# Tuning a nanobody against a PilZ domain protein

Our starting design is a 116-residue nanobody that sits against several strands and a neighboring loop of a PilZ domain-containing protein from Gammaproteobacteria. Every structure and binding outcome here is a computed prediction, with no affinity measurement behind it.

The target: MTHNCSKEHDRELERHIINGDVDVYDSLRDMYVGRLVNIHTQGLMVMGDLSLEEDRLYTLDLHLPEPVNDQMVIHLGVDCLWTREADLAGKYWIGFSIIDASSQALQSIQALVERLGESY

The starting nanobody: QVQLVESGGGLVQPGGRLRLSCAASGFTSDIYSAQWYRQSPGTERELVAAIMILSGITDYGDSVKGRFTISRDNAKTTVYLEMNSLKPEDTATYYCSAVQGFTRYWGRGTQVTVSS

A model of the two together, with the target as the first chain:
């Protein structure tokens, strides 16, 4: 079953390369925010060590572990919708709405989402 | 070839007004945000105001909220900072910043001095 083994191996390798850690920075304040948890074209969630102020504008730089559409960084304008303390002290879940993104940034997000959606 | 040029700085008395302009050249319609920062000698640069170019959504540093207004023209090639009720502590070099693609660009700055 060469066809099935090749497909499974390619998907696992591609998922491993694409699904590496994505570090997220607030470029307005030069601060590390945390690690990307999930993303889609309308929003994202990050886990980090800082609580962020809700209803405040942030510009996020998402540092990719490998290029997507020849880009190593995705730049997003976002609004902080919510922050929730995780069960472990000092960790926070942070939810953002994407309010401004280039067509190129949206295409890179779509590529990430499609690759993550193949993770079964 | 992308350049940001600030203008409109100067000497003004406390309680006065100034309007700073940031003229962008070489930019495309893909600019996401523009900002004004300021820095006094011996201090770190601080964010004064930010605007998302497409949506027009704005935010401000706490020390200037209610006194300063960031805006853009309809062509989205010039960003403004309207400064009202100026105080001596607003004295600084003001820098325009904007992001295109993956690059942040900075202007050279314009001096604002608030003194009697």
């Amino acid at each position: 079953m060469t066809h099935n083994c090749s497909k499974e191996h390619d998907r696992e390798l591609e998922r491993h390369i694409i699904n590496g850690d994505v570090d997220v920075y607030d470029s307005l304040r030069d601060m590390y925010v945390g690690r990307l948890v999930n993303i889609h074209t309308q929003g994202l969630m990050v886990m980090g060590d800082l609580s962020l102020e809700e209803d405040r504008l942030y510009t996020l730089d998402l540092h990719l572990p490998e290029p997507v559409n020849d880009q190593m960084v995705i730049h997003l304008g976002v609004d902080c919708l919510w922050t929730r303390e995780a069960d472990l002290a000092g960790k926070y879940w942070i939810g953002f709405s994407i309010i401004d993104a280039s067509s190129q940034a949206l295409q890179s997000i779509q590529a990430l989402v499609e690759r993550l959606g193949e993770s079964y | 070839q992308v350049q940001l040029v600030e203008s409109g700085g100067g000497l003004v008395q406390p309680g006065g007004r100034l309007r700073l302009s940031c003229a962008a050249s070489g930019f495309t319609s893909d600019i996401y945000s523009a900002q004004w920062y300021r820095q006094s000698p011996g201090t770190e640069r601080e964010l004064v105001a930010a605007i998302m170019i497409l949506s027009g959504i704005t935010d401000y540093g706490d020390s200037v909220k209610g006194r300063f207004t960031i805006s853009r023209d309809n062509a989205k090639t010039t960003v403004y900072l309207e400064m009202n009720s100026l105080k001596p502590e607003d004295t600084a070099t003001y820098y325009c910043s904007a992001v295109q693609g993956f690059t942040r660009y900075w202007g050279r700055g314009t001096q604002v001095t608030v003194s009697s």

Residues are numbered sequentially along each chain, not by an antibody scheme. The nanobody's CDR2 lies across the target's Arg56, Leu57, Thr59, Ile99 and Asp100. CDR1 and CDR3 meet near the target's His75, with CDR3 extending to Val73. The target's loop residue Leu28 rests against binder Gln35, Leu47 and Ala50, and its backbone hydrogen-bonds to binder Tyr37.

Each mutant is built from the best design so far, the current lead, and compared with it. Swaps are always in the nanobody.

1. Leu54Glu changes a CDR2 residue that only grazes the target's Asp100. Set against the current lead, this mutant is predicted to bind worse. It has no reliable pose from which to read contacts, but placing one carboxylate near another is a plausible cost.

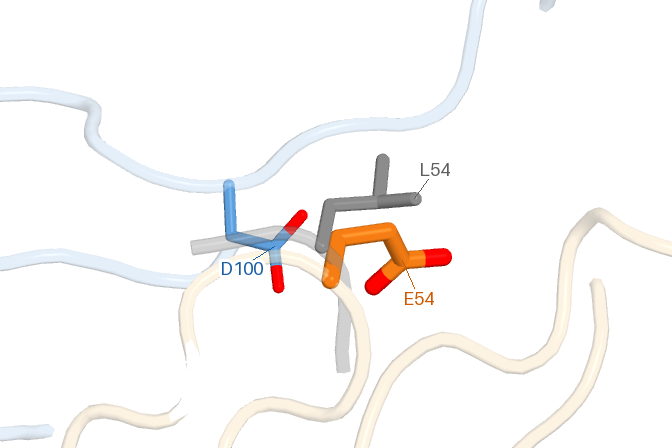
Leu54Glu beside the target's Asp100, with the old side chain gray, the new one orange and target residues blue. Only one of the repeated predictions is pictured each time, with dashes for its possible hydrogen bonds; the text follows the consensus of the predictions, so the two can differ.

2. Ser55Gly removes the side chain of a CDR2 serine that hydrogen-bonds to the target's Asp100. The mutant probably binds less well, according to the prediction, and its placement is uncertain. Glycine has no hydroxyl to offer the aspartate and may also loosen the loop.

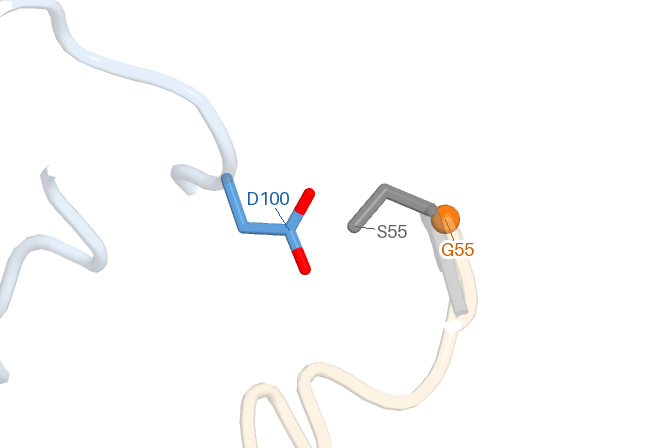
Ser55Gly laid onto the earlier design's pose, with target Asp100.

3. Phe102Lys replaces a CDR3 ring that lies against the target's Gln71, Val73 and Gln104. Predicted binding is diminished, and no dependable pose emerges. A flexible, charged chain is likely a poor substitute for a flat ring over valine.

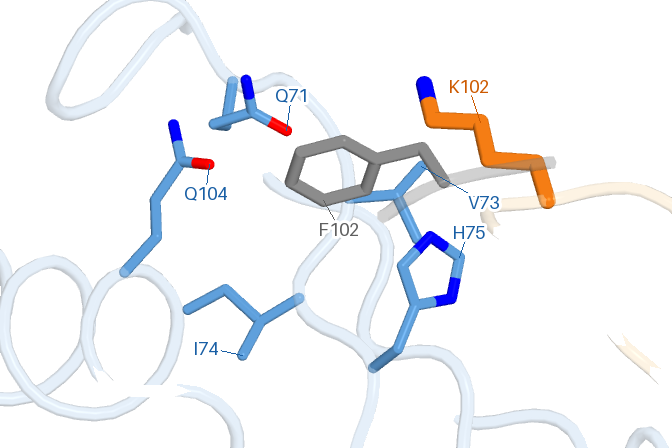
Phe102Lys with target Gln71, Val73, His75 and Gln104.

4. Phe102Trp puts a larger aromatic at the same spot by the target's Gln71, Val73 and Gln104. Taken on its own, the swap appears to disfavor binding in the model. The pose is again unresolved, so we can only infer that the double ring is too big for this site.

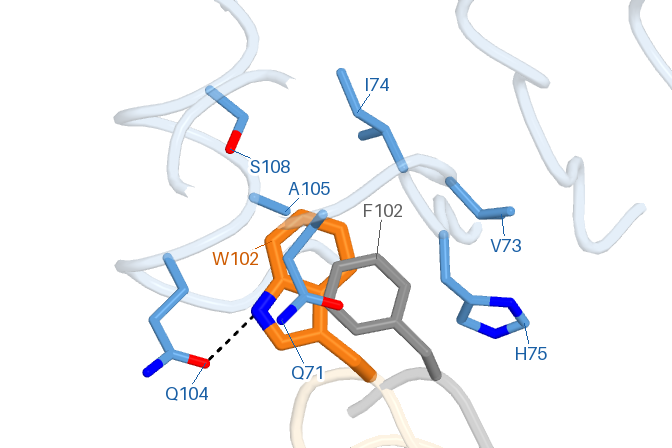
Phe102Trp with target Gln71, Val73, His75, Gln104 and Ala105.

5. Met52Gln alters a CDR2 side chain that nestles against the target's Leu57, Thr59 and Asp100. In the comparison with the lead, its computed binding comes out worse, with no trustworthy pose. Glutamine has similar reach, but its polar amide probably suits the leucine less well than methionine's greasy tip does.

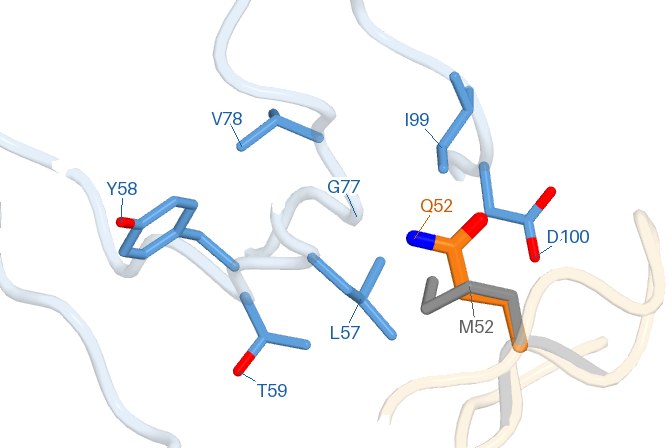
Met52Gln laid onto the earlier design's pose, with target Leu57, Thr59, Ile99 and Asp100.

6. Asp59Tyr and Phe102Ile arrive together. In CDR2, Asp59 forms a salt bridge with the target's Arg56, touches Leu57 and hydrogen-bonds to its backbone, while CDR3's Phe102 covers target Gln71, Val73 and Gln104. The pair is expected to bind worse. The model cannot place it with confidence, and either the lost charge or the lost ring could be responsible.

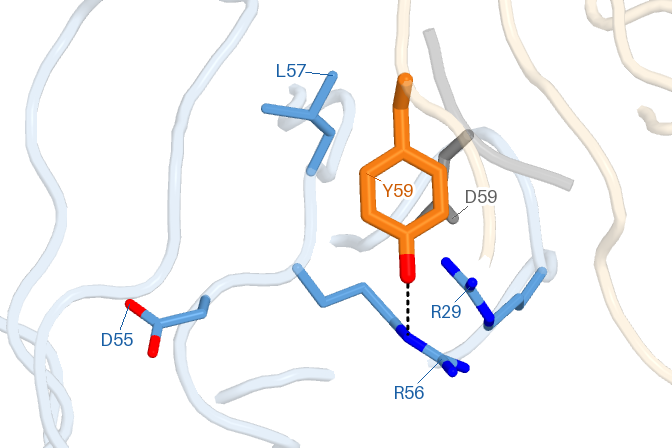
Asp59Tyr with target Arg29, Asp55, Arg56 and Leu57.

7. Asp59Tyr now comes alone, removing the partner of the target's Arg56 and Leu57. Modelled binding is diminished and the pose is uncertain, so this swap is costly even with Phe102 intact. Tyrosine cannot make the salt bridge, and it is probably too long to reproduce the backbone hydrogen bond.

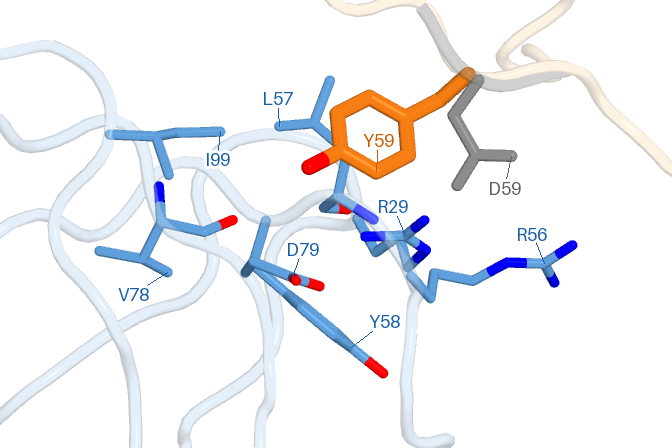
Asp59Tyr laid onto the earlier design's pose, with target Arg29, Arg56 and Leu57.

8. Ser55Lys puts a positive charge where the CDR2 serine hydrogen-bonds to the target's Asp100. By itself, it appears to work against predicted binding, and no convincing pose results. Opposite charges look attractive on paper, but a short hydroxyl may fit this spacing where a long lysine overshoots.

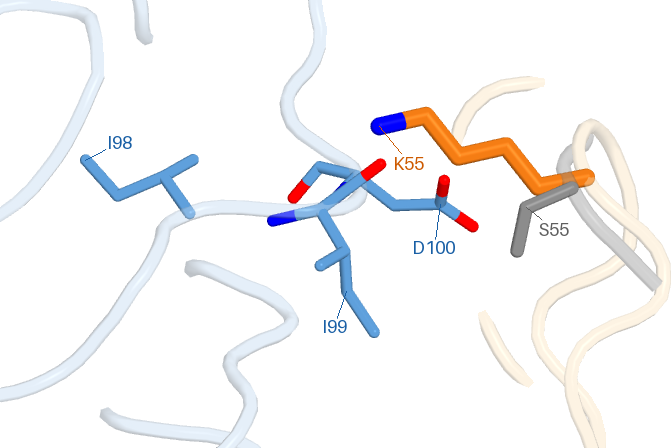
Ser55Lys laid onto the earlier design's pose, with target Ile98, Ile99 and Asp100.

9. Ala50Glu changes a small CDR2 residue that touches the target's Leu28. Measured up in the model against the lead, its predicted binding is worse. No firm pose is available, but the target's Leu28 and Leu57 make this an oily neighborhood, where burying a charge is likely expensive.

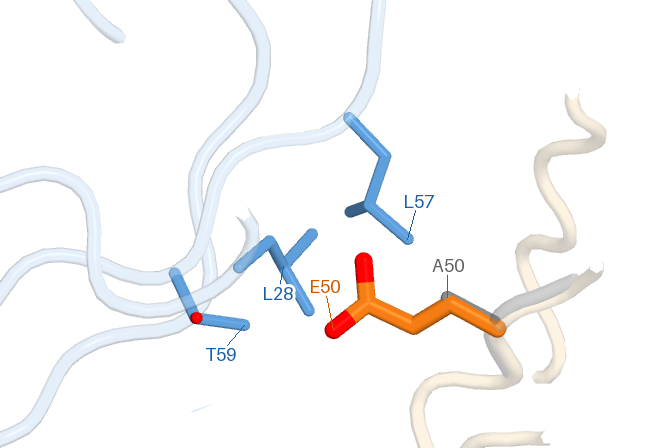
Ala50Glu laid onto the earlier design's pose, with target Leu28, Leu57 and Thr59.

10. Tyr32Phe and Ala50Thr are made together. Tyr32, in CDR1, rests on the target's His75 and Ala101, and Ala50 on its Leu28. This mutant probably binds better, the prediction says, and it becomes the current lead. Phe32 contacts target Thr59, His75, Leu76, Gly77 and Asp100, while Thr50 reaches Leu57. The binder's Leu54 also settles against target Asp100, and its Ile57 against target Leu57. Shedding the hydroxyl may let the ring sit closer to the strands, and threonine may fill a gap, but this mutant cannot divide the credit.

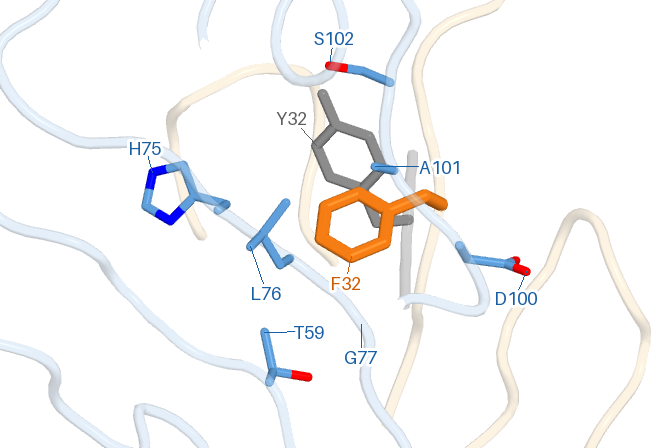
Tyr32Phe with target Thr59, His75, Leu76, Gly77, Asp100 and Ala101.

11. Gly101Tyr adds a ring to a CDR3 position that just brushes the target's His75 and Gln104. Predicted binding is sharply diminished, and the model finds no reliable pose. A bulky, rigid aromatic may crowd the target or distort the loop.

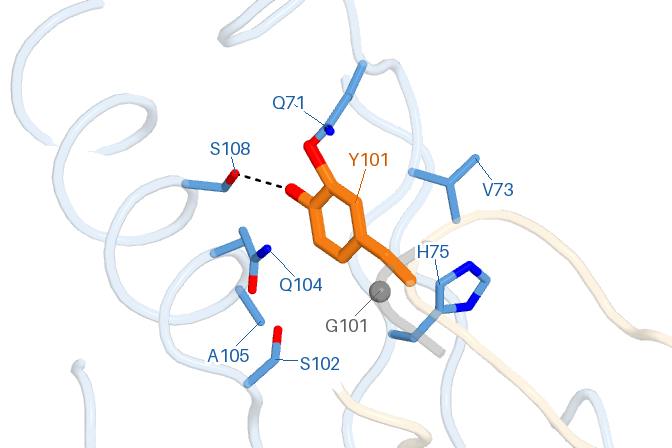
Gly101Tyr with target Val73, His75, Ser102 and Gln104.

12. Phe102His revisits the CDR3 ring, which in the current lead touches target Gln71, Val73, His75 and Gln104 and makes a backbone hydrogen bond to His75. Taken alone, the swap appears to favor computed binding, and this mutant takes over as lead. His102 stays on Val73 and His75 and hydrogen-bonds to Gln71, though the Gln104 contact and the backbone bond go. Elsewhere, binder Met52 picks up target Thr59, while binder Ile57 leaves target Leu57. A compact ring with a polar edge seems to suit this partly polar patch.

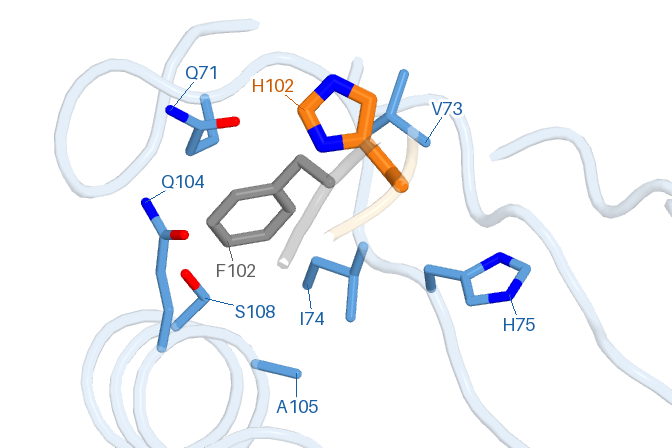
Phe102His with target Gln71, Val73, His75 and Gln104.

13. Thr50Ala restores the original CDR2 residue, trimming a threonine that in this lead touches both Leu28 and Leu57 of the target. Compared with the lead, it is predicted to bind far worse. Alanine keeps only Leu28, and binder Phe32 and Val99 lose their contacts with target Gly77 and His75, respectively. This isolates the threonine's value, which probably lies in spanning the two leucines and steadying the wider interface.

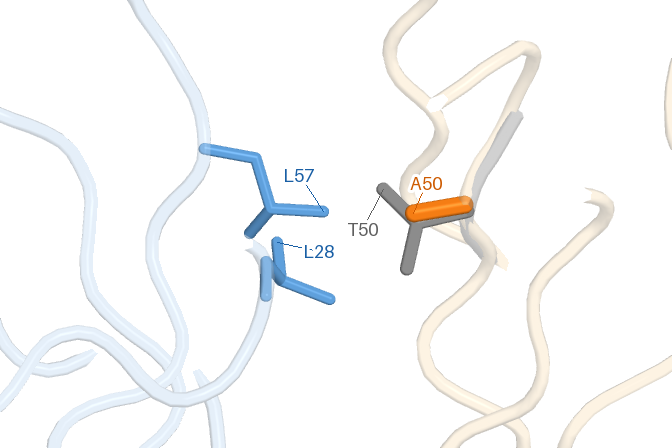
Thr50Ala with target Leu28 and Leu57.

14. Ser55Asn and His102Asn introduce two amides. Ser55 hydrogen-bonds to the target's Asp100, while His102 bonds to its Gln71 and lies on Val73 and His75. The double mutant is expected to bind much less well. Asn55 bonds to the backbone of target Ile99 instead of to Asp100. Asn102 keeps the Gln71 bond and adds one to the Val73 backbone, but gives up the ring's packing. The new hydrogen bonds apparently do not repay the losses, though neither swap can be singled out.

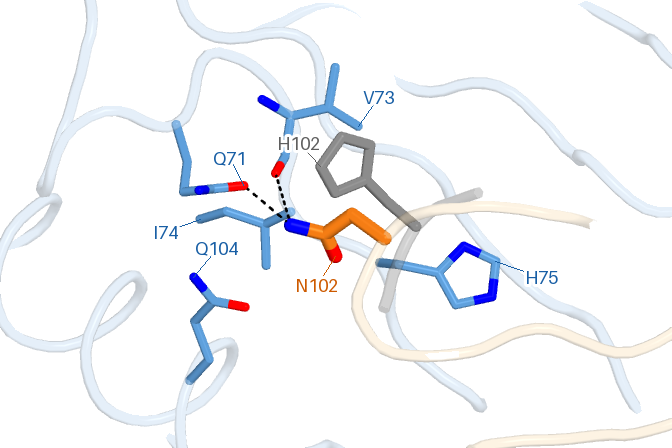
His102Asn with target Gln71, Val73 and His75.

15. Met52Ala cuts back the CDR2 side chain lying across the target's Leu57, Thr59 and Asp100. Modelled binding is greatly diminished, with no credible pose. Together with the glutamine result, this suggests the position needs both length and nonpolar character.

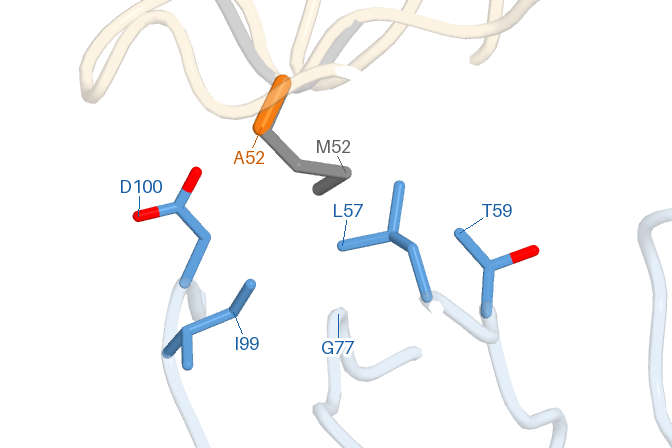
Met52Ala laid onto the earlier design's pose, with target Leu57, Thr59 and Asp100.

16. Gly101Glu places an acid at the CDR3 position that now only skims the target's His75. On its own, it appears to help predicted binding, and the mutant becomes the lead. Glu101 itself hardly touches His75 either, so its direct contacts do not explain the gain. Binder Arg104 does acquire a hydrogen bond to the backbone of target Ser27, which may reflect a subtle shift in the loop.

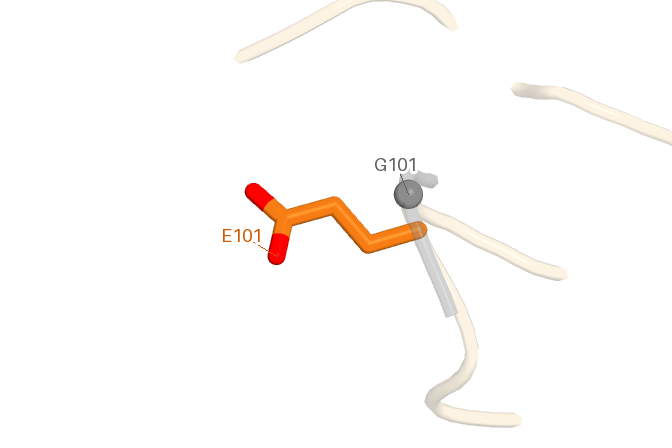
Gly101Glu, with no target residue close enough to be drawn.

17. Ile57Tyr and His102Met change CDR2 and CDR3 at once. Ile57 leans on the target's Ile99, and His102 in this lead rests on its Val73 and His75. Weighed against the lead, computed binding is far worse. Yet both new residues keep those partners, while binder Leu54 gains a backbone hydrogen bond to target Asp100 and binder Asp59 packs against target Arg56. The contacts do not account for the drop, and either swap could be the cause.

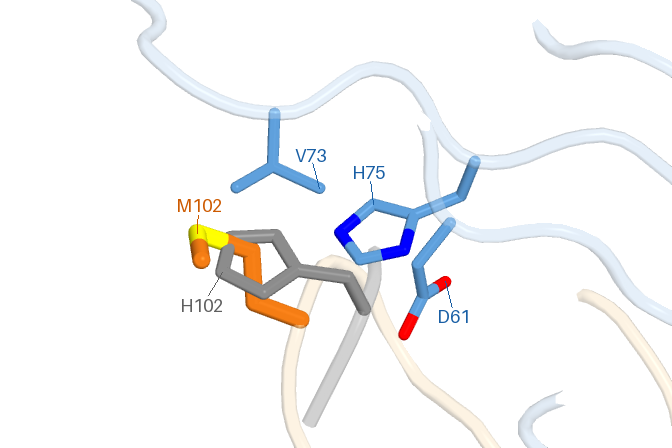
His102Met with target Asp61, Val73 and His75.

18. Ser33Arg is paired with Ile57Tyr. Ser33, in CDR1, makes only glancing contact with the target's Thr59, and Ile57 sits against its Ile99. The model says this mutant probably binds far worse, and it offers no secure pose. Arginine may be too large for the space by Thr59. Tyr57 is also suspect, having featured in two large drops, but it is never tested alone.

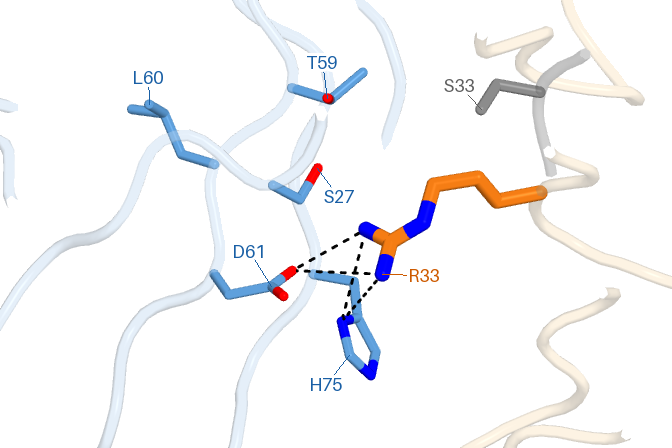
Ser33Arg with target Ser27, Thr59, Asp61 and His75.

The best design overall is mutant 16, which carries Tyr32Phe, Ala50Thr, Gly101Glu and Phe102His. It is predicted to bind far better than the start, and its interface is modelled with confidence.

Its sequence: QVQLVESGGGLVQPGGRLRLSCAASGFTSDIFSAQWYRQSPGTERELVATIMILSGITDYGDSVKGRFTISRDNAKTTVYLEMNSLKPEDTATYYCSAVQEHTRYWGRGTQVTVSS

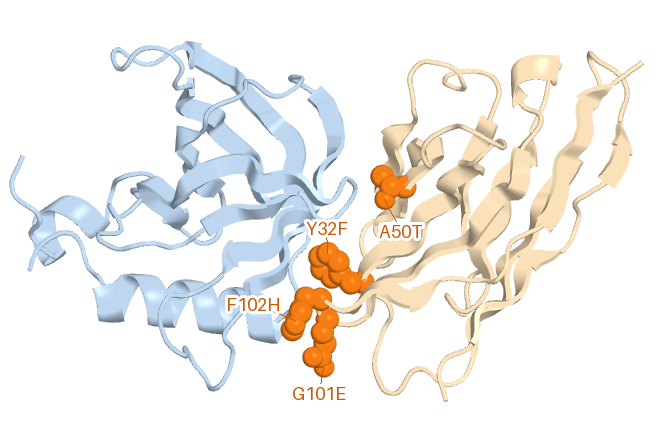
The whole final complex, with the target pale blue, the binder pale orange and side chains that differ from the start as orange spheres.

So what does this target want? The predictions favor close, mostly nonpolar packing across its strands. That means a long, greasy methionine at binder position 52 over target Leu57 and Thr59, and a small, uncharged threonine at 50 beside Leu57. Binder Phe32 covers the target's His75 to Gly77, though its benefit is never isolated. Binder Gln35, Tyr37 and Leu47 hold the target's Leu28 loop and remain untested.

Around that packing, the predictions favor short, well-placed polar groups: binder Ser55 for target Asp100, and binder Asp59 for target Arg56 and the Leu57 backbone, with binder Asp62 also pairing with that arginine. In CDR3 they favor a compact histidine ring at 102 over target Val73 and His75, even though its Gln71 hydrogen bond is absent from the final model. Glutamate is preferred at 101, for reasons that remain unclear.

On the binder, the predictions advise against acids at 50 or 54, lysine at 55 or 102, and glycine at 55. They also disfavor shortening 50 or 52, making 52 polar, and adding bulk with tyrosine at 59 or 101 or tryptophan at 102. Arg33, Asn55, Tyr57 and isoleucine, asparagine or methionine at 102 fare poorly only in pairs, so they warrant caution rather than a firm rule.